User: The target is a lipocalin-like domain-containing protein from Tannerella.

Target sequence: MKRSLRDLVLAAACLWGCAACSDDMADRLKGKWQLQTVEADGAAQRVDTVWYNFQSESLFMYQIYQPATGRYVYTYGYKTQPDDRTLRLQLANYTLRVEQFLPFTDWSSGVRTFRVVHVDSRRLQLESDGRRYSFLKF

Starting binder: DEEYESEEFSEELKEVLKEIYELFKEYGKEEEFRKMVAAIKAGNRREAVERLMEFLGDNGISDYQSMYLMFGLEDALQ

Computed backbone of the complex, before any changes:
């Protein structure tokens, strides 16, 4: 029983320490995420010109490549996590006001709440308004 | 009399604020920088980030430099 006793003690300490962490999803979300597909009504659309950036705890950056012009448009916003399965994103006014940025997006307003379906070191899945967004870490 | 050298600020925050100060100074916006630091001292972290964002957007700072400073400040305020 050599492995099991030591493993149990280490595992218990790890679980106890992890239960004290309140920002585990924030750590898992950190990074730059490139959208891959948007699924709705049983159909998937390939979309690879959009990035959601969460490189800090509460700052969000929304970046879009426009193939027709060869240029990027982007803005900043804020993220909050009401719970471990919910992500709220709010756009800020930057070089474009929110209402000027929205036409580049599929958002209906400057605030959007997503359910976090899945997040790990490589993949992120968000769901909102009957659409599922699948990202890869960029 | 360098406001960003406050003893209450971490070394990480001091370093970021120094870089931001030099940029504000280049654009003649030292007063706006002082307001940003005052917001930090008052615990108004969102206000400080918004003031930096407004400056960067108003003065056409490059996308790379803007992202570097924005994420750097927010991270240092943690």
């Amino acid at each position: 029983m050599k492995r099991s006793l030591r493993d149990l003690v280490l595992a218990a300490a790890c679980l106890w320490g992890c239960a004290a962490c309140s920002d585990d999803m924030a750590d898992r979300l950190k990074g730059k995420w490139q959208l891959q597909t948007v699924e709705a009504d049983g159909a998937a659309q390939r979309v690879d010109t959009v990035w959601y950036n969460f490189q800090s705890e509460s700052l969000f950056m929304y970046q879009i490549y426009q193939p027709a012009t060869g240029r990027y448009v982007y803005t900043y916003g804020y993220k909050t996590q009401p719970d471990d399965r919910t992500l709220r994103l709010q756009l800020a006014n930057y070089t474009l006001r929110v209402e000027q940025f929205l036409p580049f997006t599929d958002w209906s307003s400057g605030v959007r709440t997503f359910r976090v379906v899945h997040v790990d070191s490589r993949r992120l899945q968000l769901e909102s308004d009957g659409r599922r967004y699948s990202f890869l870490k960029f | 009399d360098e406001e960003y050298e406050s003893e209450e600020f971490s070394e990480e925050l001091k370093e970021v604020l120094k870089e931001i100060y030099e940029l504000f100074k280049e654009y003649g916006k030292e007063e706006e920088f002082r307001k940003m630091v005052a917001a930090i001292k008052a615990g108004n972290r969102r206000e400080a980030v918004e003031r930096l964002m407004e400056f960067l957007g108003d003065n056409g700072i490059s996308d790379y430099q803007s992202m570097y400073l924005m994420f750097g400040l927010e991270d240092a305020l943690q």

All structures and effects on binding here are computed predictions, untested by experiment.

How does V49W in the binder fare?

Expert: It scores far below the starting design, which remains the incumbent. V49, on binder helix 3, only grazes the target's L59 and Y78. With tryptophan there is no reliable bound arrangement, perhaps because its double ring fits this space poorly.

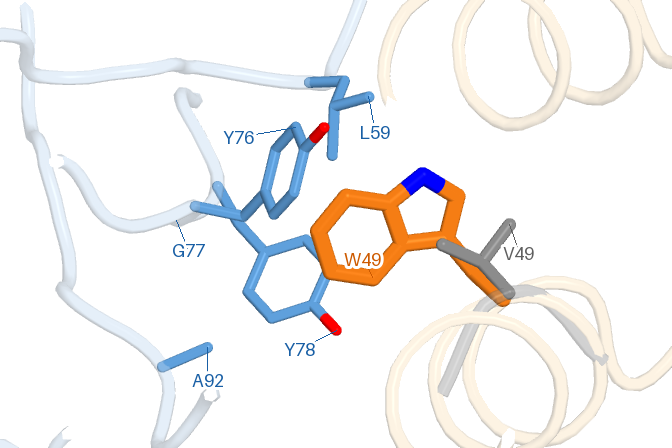
V49W overlaid on the incumbent's pose, with the old side chain gray, the new one orange, and target residues including L59 and Y78 blue. Throughout, dashed lines are the polar contacts of just the one model drawn; the description keeps to bonds found in a majority of the models.

User: What about F71W, on helix 4?

Expert: This variant scores below the incumbent. The binder's F71 rests against target Q55, S56, L59 and M61, whereas the variant's placement is uncertain. Tryptophan keeps the aromatic character but may be too broad for that patch.

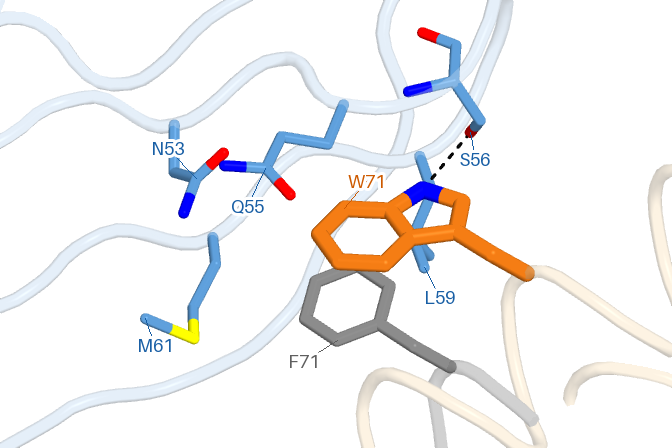
F71W beside target Q55, S56, L59 and M61.

User: And F71W together with L56V and E74V?

Expert: The combination scores far below the incumbent. Originally, binder L56 brushes target Y94, and binder E74 hydrogen-bonds to target S56 and S58, which a valine side chain cannot do. No convincing complex emerges. The drop exceeds that of F71W alone, suggesting a cost from one or both added mutations.

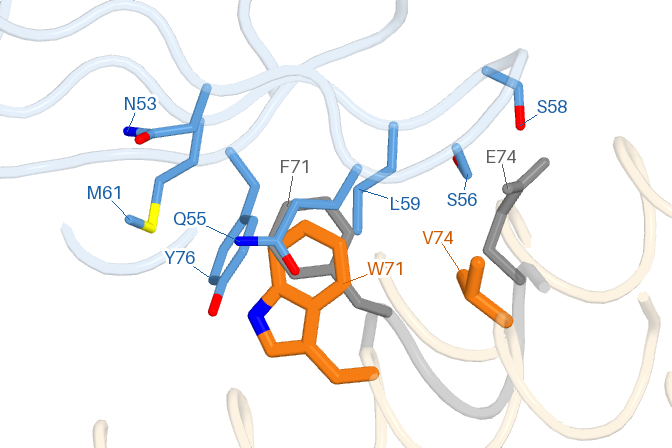
F71W and E74V near target S56, S58, L59 and M61.

User: How do E50D, M53H and D63T do together?

Expert: They score far below the incumbent. Before mutation, binder E50 skims target Y78, binder M53 lies against target Y76, A92 and Y94, and binder D63 hydrogen-bonds to target Y74. The variant has no dependable pose. Polar histidine may suit the tyrosine patch poorly, but the three effects cannot be separated.

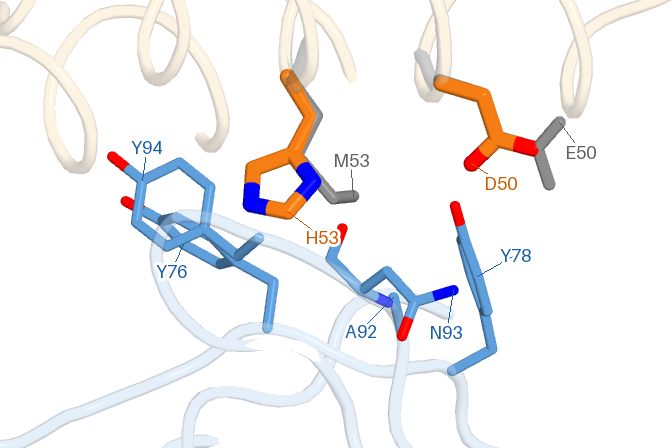
M53H and E50D overlaid on the incumbent's pose, with target Y76, Y78, A92 and Y94.

User: What happens with V49M, M70W and E74Y?

Expert: This set scores far below the incumbent. It enlarges binder M70, which sits against target L59 and Y76, alters nearby binder V49, and removes the carboxylate facing the target's serines. Crowding is plausible, though with the new contacts unresolved, no single mutation takes the blame.

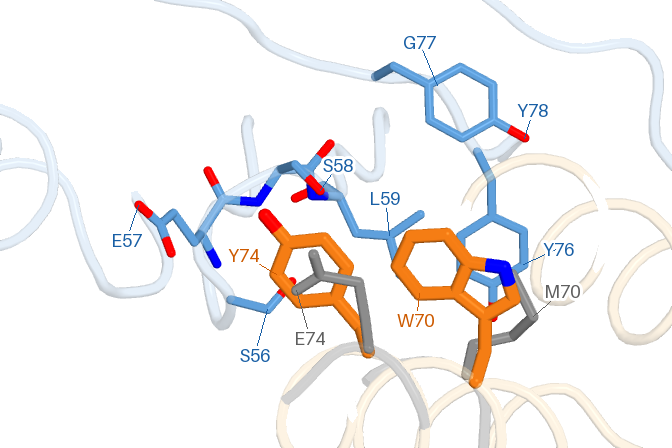
E74Y and M70W overlaid on the incumbent's pose, with target S56, S58, L59 and Y76.

User: What does G57E do?

Expert: It scores far below the incumbent. G57, on binder helix 3, lies just within reach of target Y94 and T95. Glutamate leaves the binding mode unclear, possibly because this close approach has little room for a long, charged side chain.

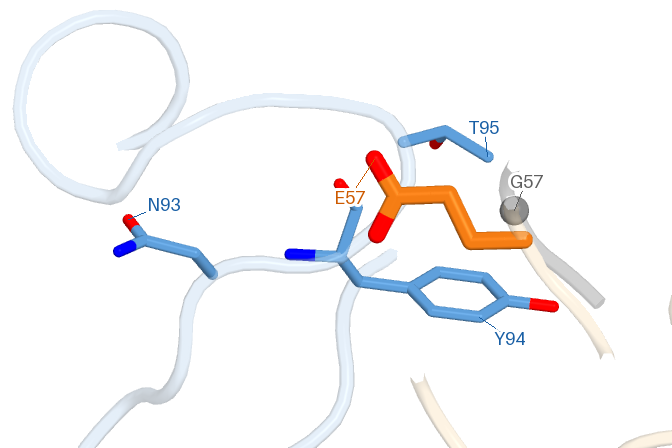
G57E beside target N93, Y94 and T95.

User: And S66A, on helix 4?

Expert: Alanine scores below the incumbent's serine. Both make only glancing contact with target Y74, Y76 and Y94, so the contacts do not explain why losing the hydroxyl matters.

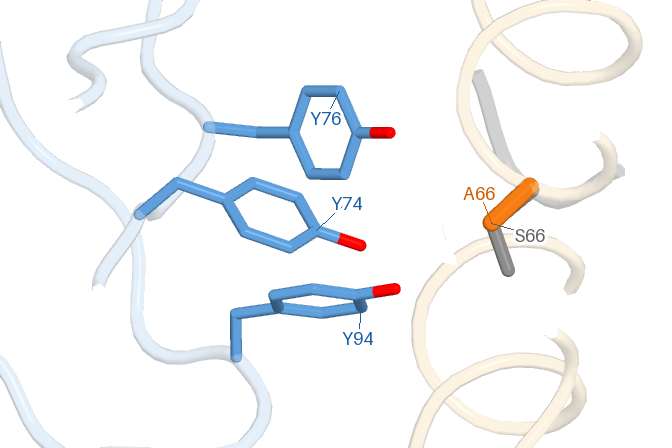
S66A among target Y74, Y76 and Y94.

User: How does M70L compare?

Expert: It scores about level with the incumbent, so M70 stays. Leucine keeps the contact with target Y76 but gives up target L59, while binder F71 loses its packing against target M61. A similarly sized hydrophobic side chain seems adequate despite those losses.

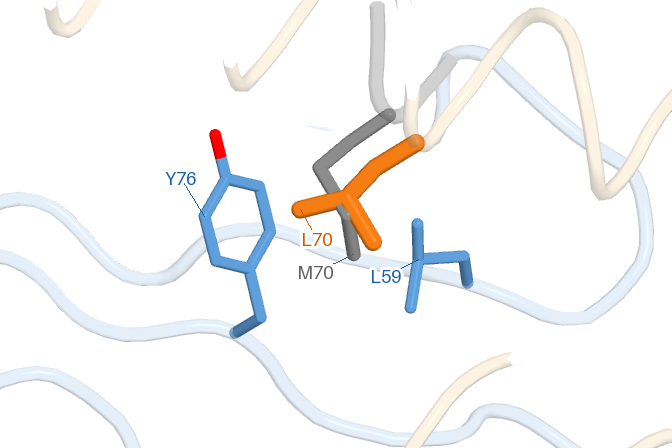
M70L with target L59 and Y76.

User: What about F71L?

Expert: The variant scores far below the incumbent. It removes the ring that covers target Q55, S56, L59 and M61, and cannot be placed with confidence. Since tryptophan also falls short, this patch probably favors both the size and the flat face of phenylalanine.

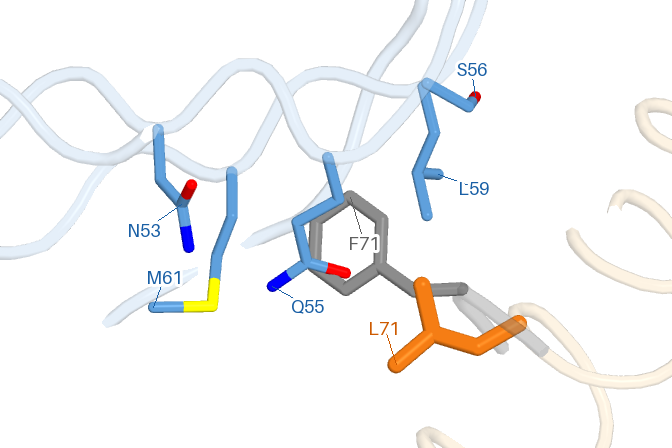
F71L facing target Q55, S56, L59 and M61.

User: What comes of L56D, on helix 3?

Expert: It scores far below the incumbent. Binder L56 has only marginal contact with target Y94, which hardly explains why the variant lacks a settled pose. Aspartate is charged and a poor helix former, so it may disturb the binder's own fold.

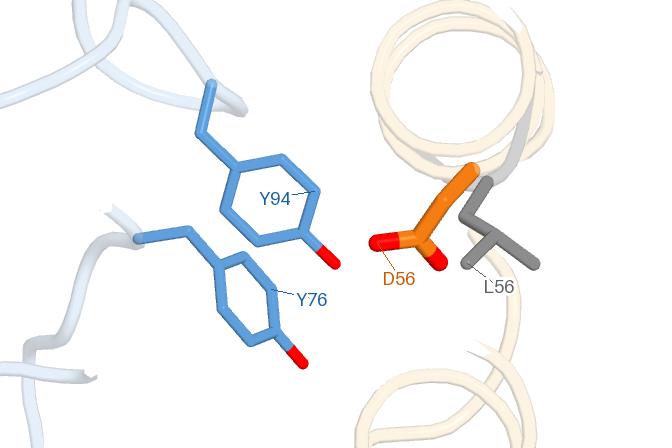
L56D overlaid on the incumbent's pose, near target Y76 and Y94.

User: And M70W by itself?

Expert: Alone, it scores far below the incumbent. Methionine fits against target L59 and Y76, but tryptophan yields no trustworthy complex. Given that leucine is tolerated, excess bulk is the likely problem.

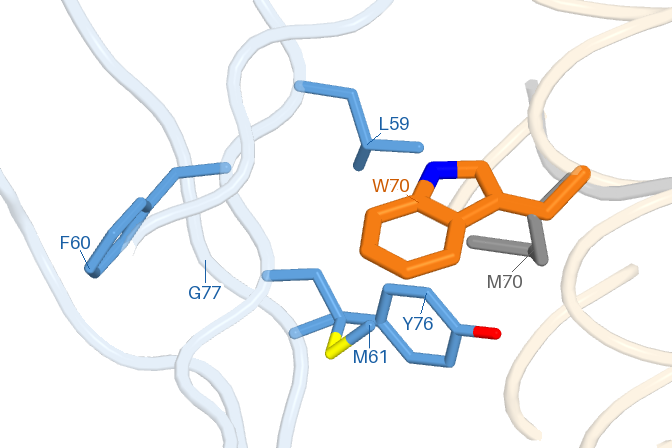
M70W overlaid on the incumbent's pose, with target L59, M61 and Y76.

User: How does E74Q fare?

Expert: Glutamine scores far below the incumbent's glutamate. Binder E74 hydrogen-bonds to S56 and S58 in a target loop, and with the amide the docking becomes uncertain. The two side chains are nearly the same size, which suggests that the loop prefers a carboxylate.

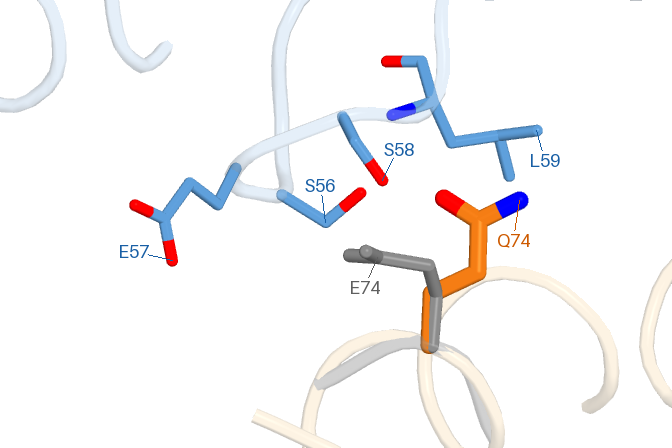
E74Q overlaid on the incumbent's pose, beside target S56, E57, S58 and L59.

User: What about V49M by itself?

Expert: It scores far below the incumbent. Valine's light contact with target L59 and Y78 gives way to an ill-defined interface. As with tryptophan, being hydrophobic is apparently not enough, and shape may matter.

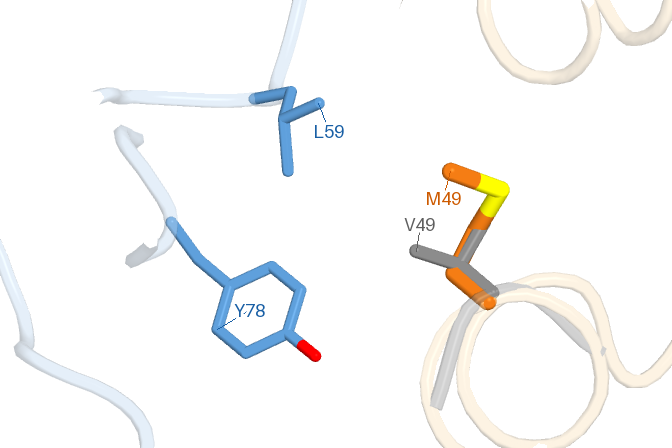
V49M overlaid on the incumbent's pose, with target L59 and Y78.

User: What does E74R do?

Expert: The charge reversal scores far below the incumbent. Arginine's side chain cannot accept hydrogen bonds from target S56 and S58 as glutamate's can, and it may be too long. Although target E57 is nearby, no credible pose supports a salt bridge.

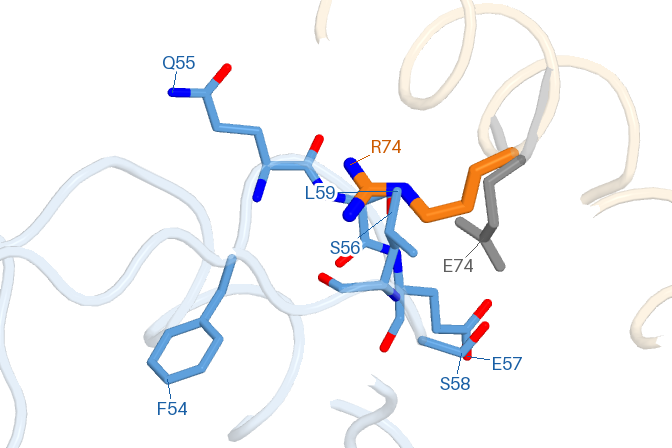
E74R overlaid on the incumbent's pose, near target S56, E57 and S58.

User: And E74D?

Expert: This variant scores far above the incumbent and takes its place. Binder D74 keeps the hydrogen bond to target S56 and the packing against S56, S58 and L59. Where glutamate bonds to the S58 side chain, aspartate bonds to the target backbone at S58 and L59. Binder V49 also settles against target L59.

Backbone NH groups are good partners for a carboxylate, and the shorter side chain plausibly positions the charge among them while letting the neighboring hydrophobic surfaces meet.

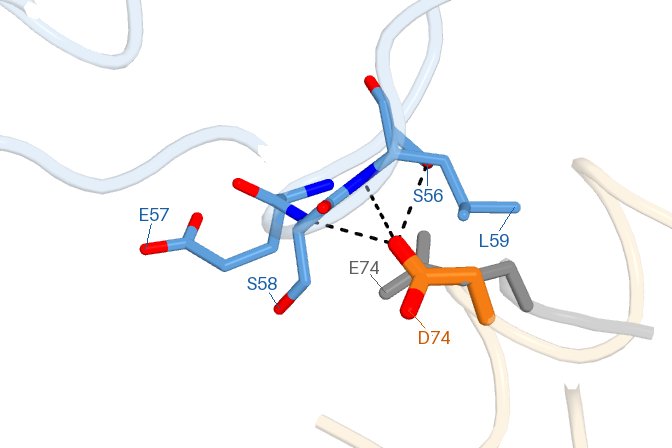
E74D with target S56, E57, S58 and L59.

User: With D74 carried forward, how does M67R do?

Expert: It scores below the new incumbent. On binder helix 4, R67 retains the packing with target M61 and the backbone hydrogen bond to target Y76, but stops packing against that tyrosine and brings a positive charge near target K32.

The binder also loses contacts from V49 to target L59 and from F71 to target M61, plus the salt bridge from its D75 to target K30. Repulsion and looser packing may both contribute.

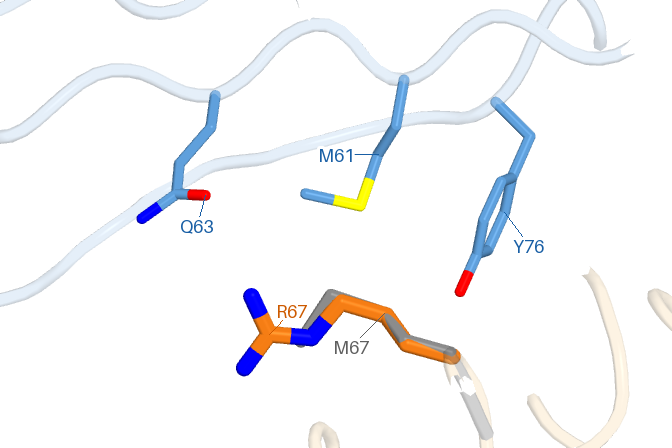
M67R near target M61, Q63 and Y76.

User: What about A42E, V49F and M53L together?

Expert: The trio scores above the incumbent and is carried forward. Binder F49 lies against target Y78 as well as L59, so its single ring may fit where tryptophan and methionine do not. Binder L53 keeps target Y76 and Y94 but loses A92. Position 42, on binder helix 2, has no lasting target contact before or after.

The gain comes despite losing binder E50's hydrogen bond to target Y78, binder F71's packing with target M61, and binder D75's salt bridge to target K30. No one mutation can be credited.

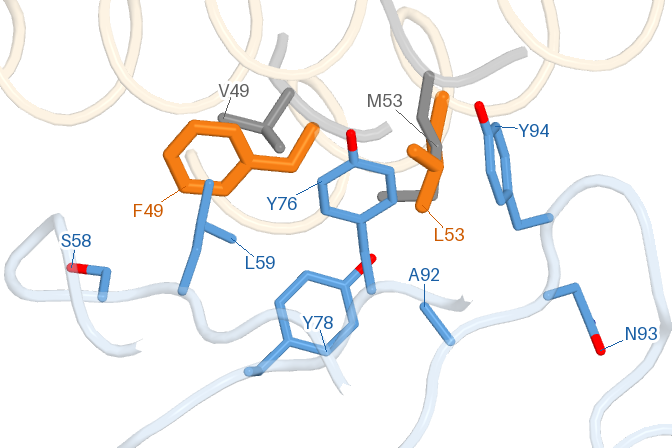
M53L and V49F among target L59, Y76, Y78, A92 and Y94.

User: What happens with the reversion L53M?

Expert: It scores above the incumbent and replaces it. Methionine regains target A92 while keeping Y76 and Y94, probably because its unbranched chain reaches farther than leucine's. This implies that the preceding gain comes from V49F, A42E or both, with the contacts pointing toward V49F.

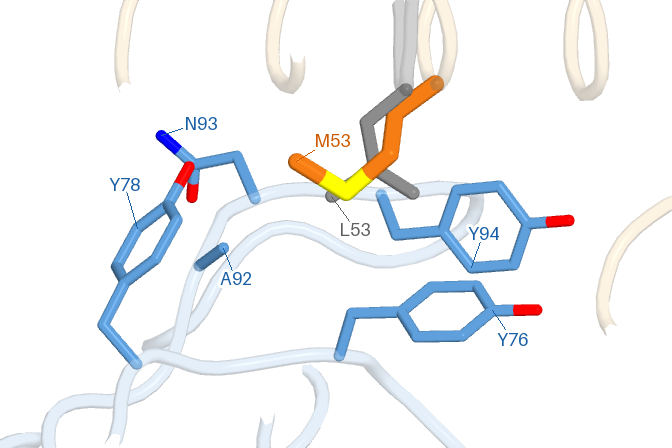
L53M beside target Y76, A92 and Y94.

User: Which design is best overall?

Expert: The one carrying A42E, V49F and E74D. It scores far above the start, and its interface is predicted with confidence.

Final binder: DEEYESEEFSEELKEVLKEIYELFKEYGKEEEFRKMVAAIKEGNRREAFERLMEFLGDNGISDYQSMYLMFGLDDALQ

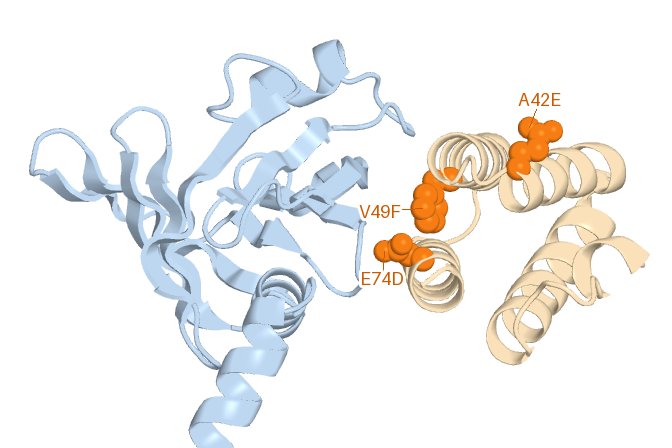
The whole final complex, with the target pale blue, the binder pale orange, and side chains that differ from the start as orange spheres.

User: What does this target want from a binder?

Expert: The predictions favor a short carboxylate at binder position 74, hydrogen-bonded to the serines and backbone of the target's S56 to L59 stretch. Aspartate does best there, well ahead of glutamate.

Beside it, they favor a closely fitted hydrophobic face on helices 3 and 4. Binder F49 covers target L59 and Y78, while binder F71 spans target Q55, S56, L59, M61 and Y76. Flexible methionines suit binder position 53, against target Y76, A92 and Y94, and position 67, against target M61. Binder position 70 takes methionine or leucine. Around this core, binder R46 and D63 hydrogen-bond to target Q90 and Y74 respectively, though neither is varied alone.

The predictions disfavor tryptophan at binder positions 49, 70 and 71, methionine at 49, leucine at 71, glutamine or arginine at 74, and arginine at 67. They also favor keeping the binder's L56, G57 and S66, where the substitutions tried are costly even though these residues scarcely meet the target.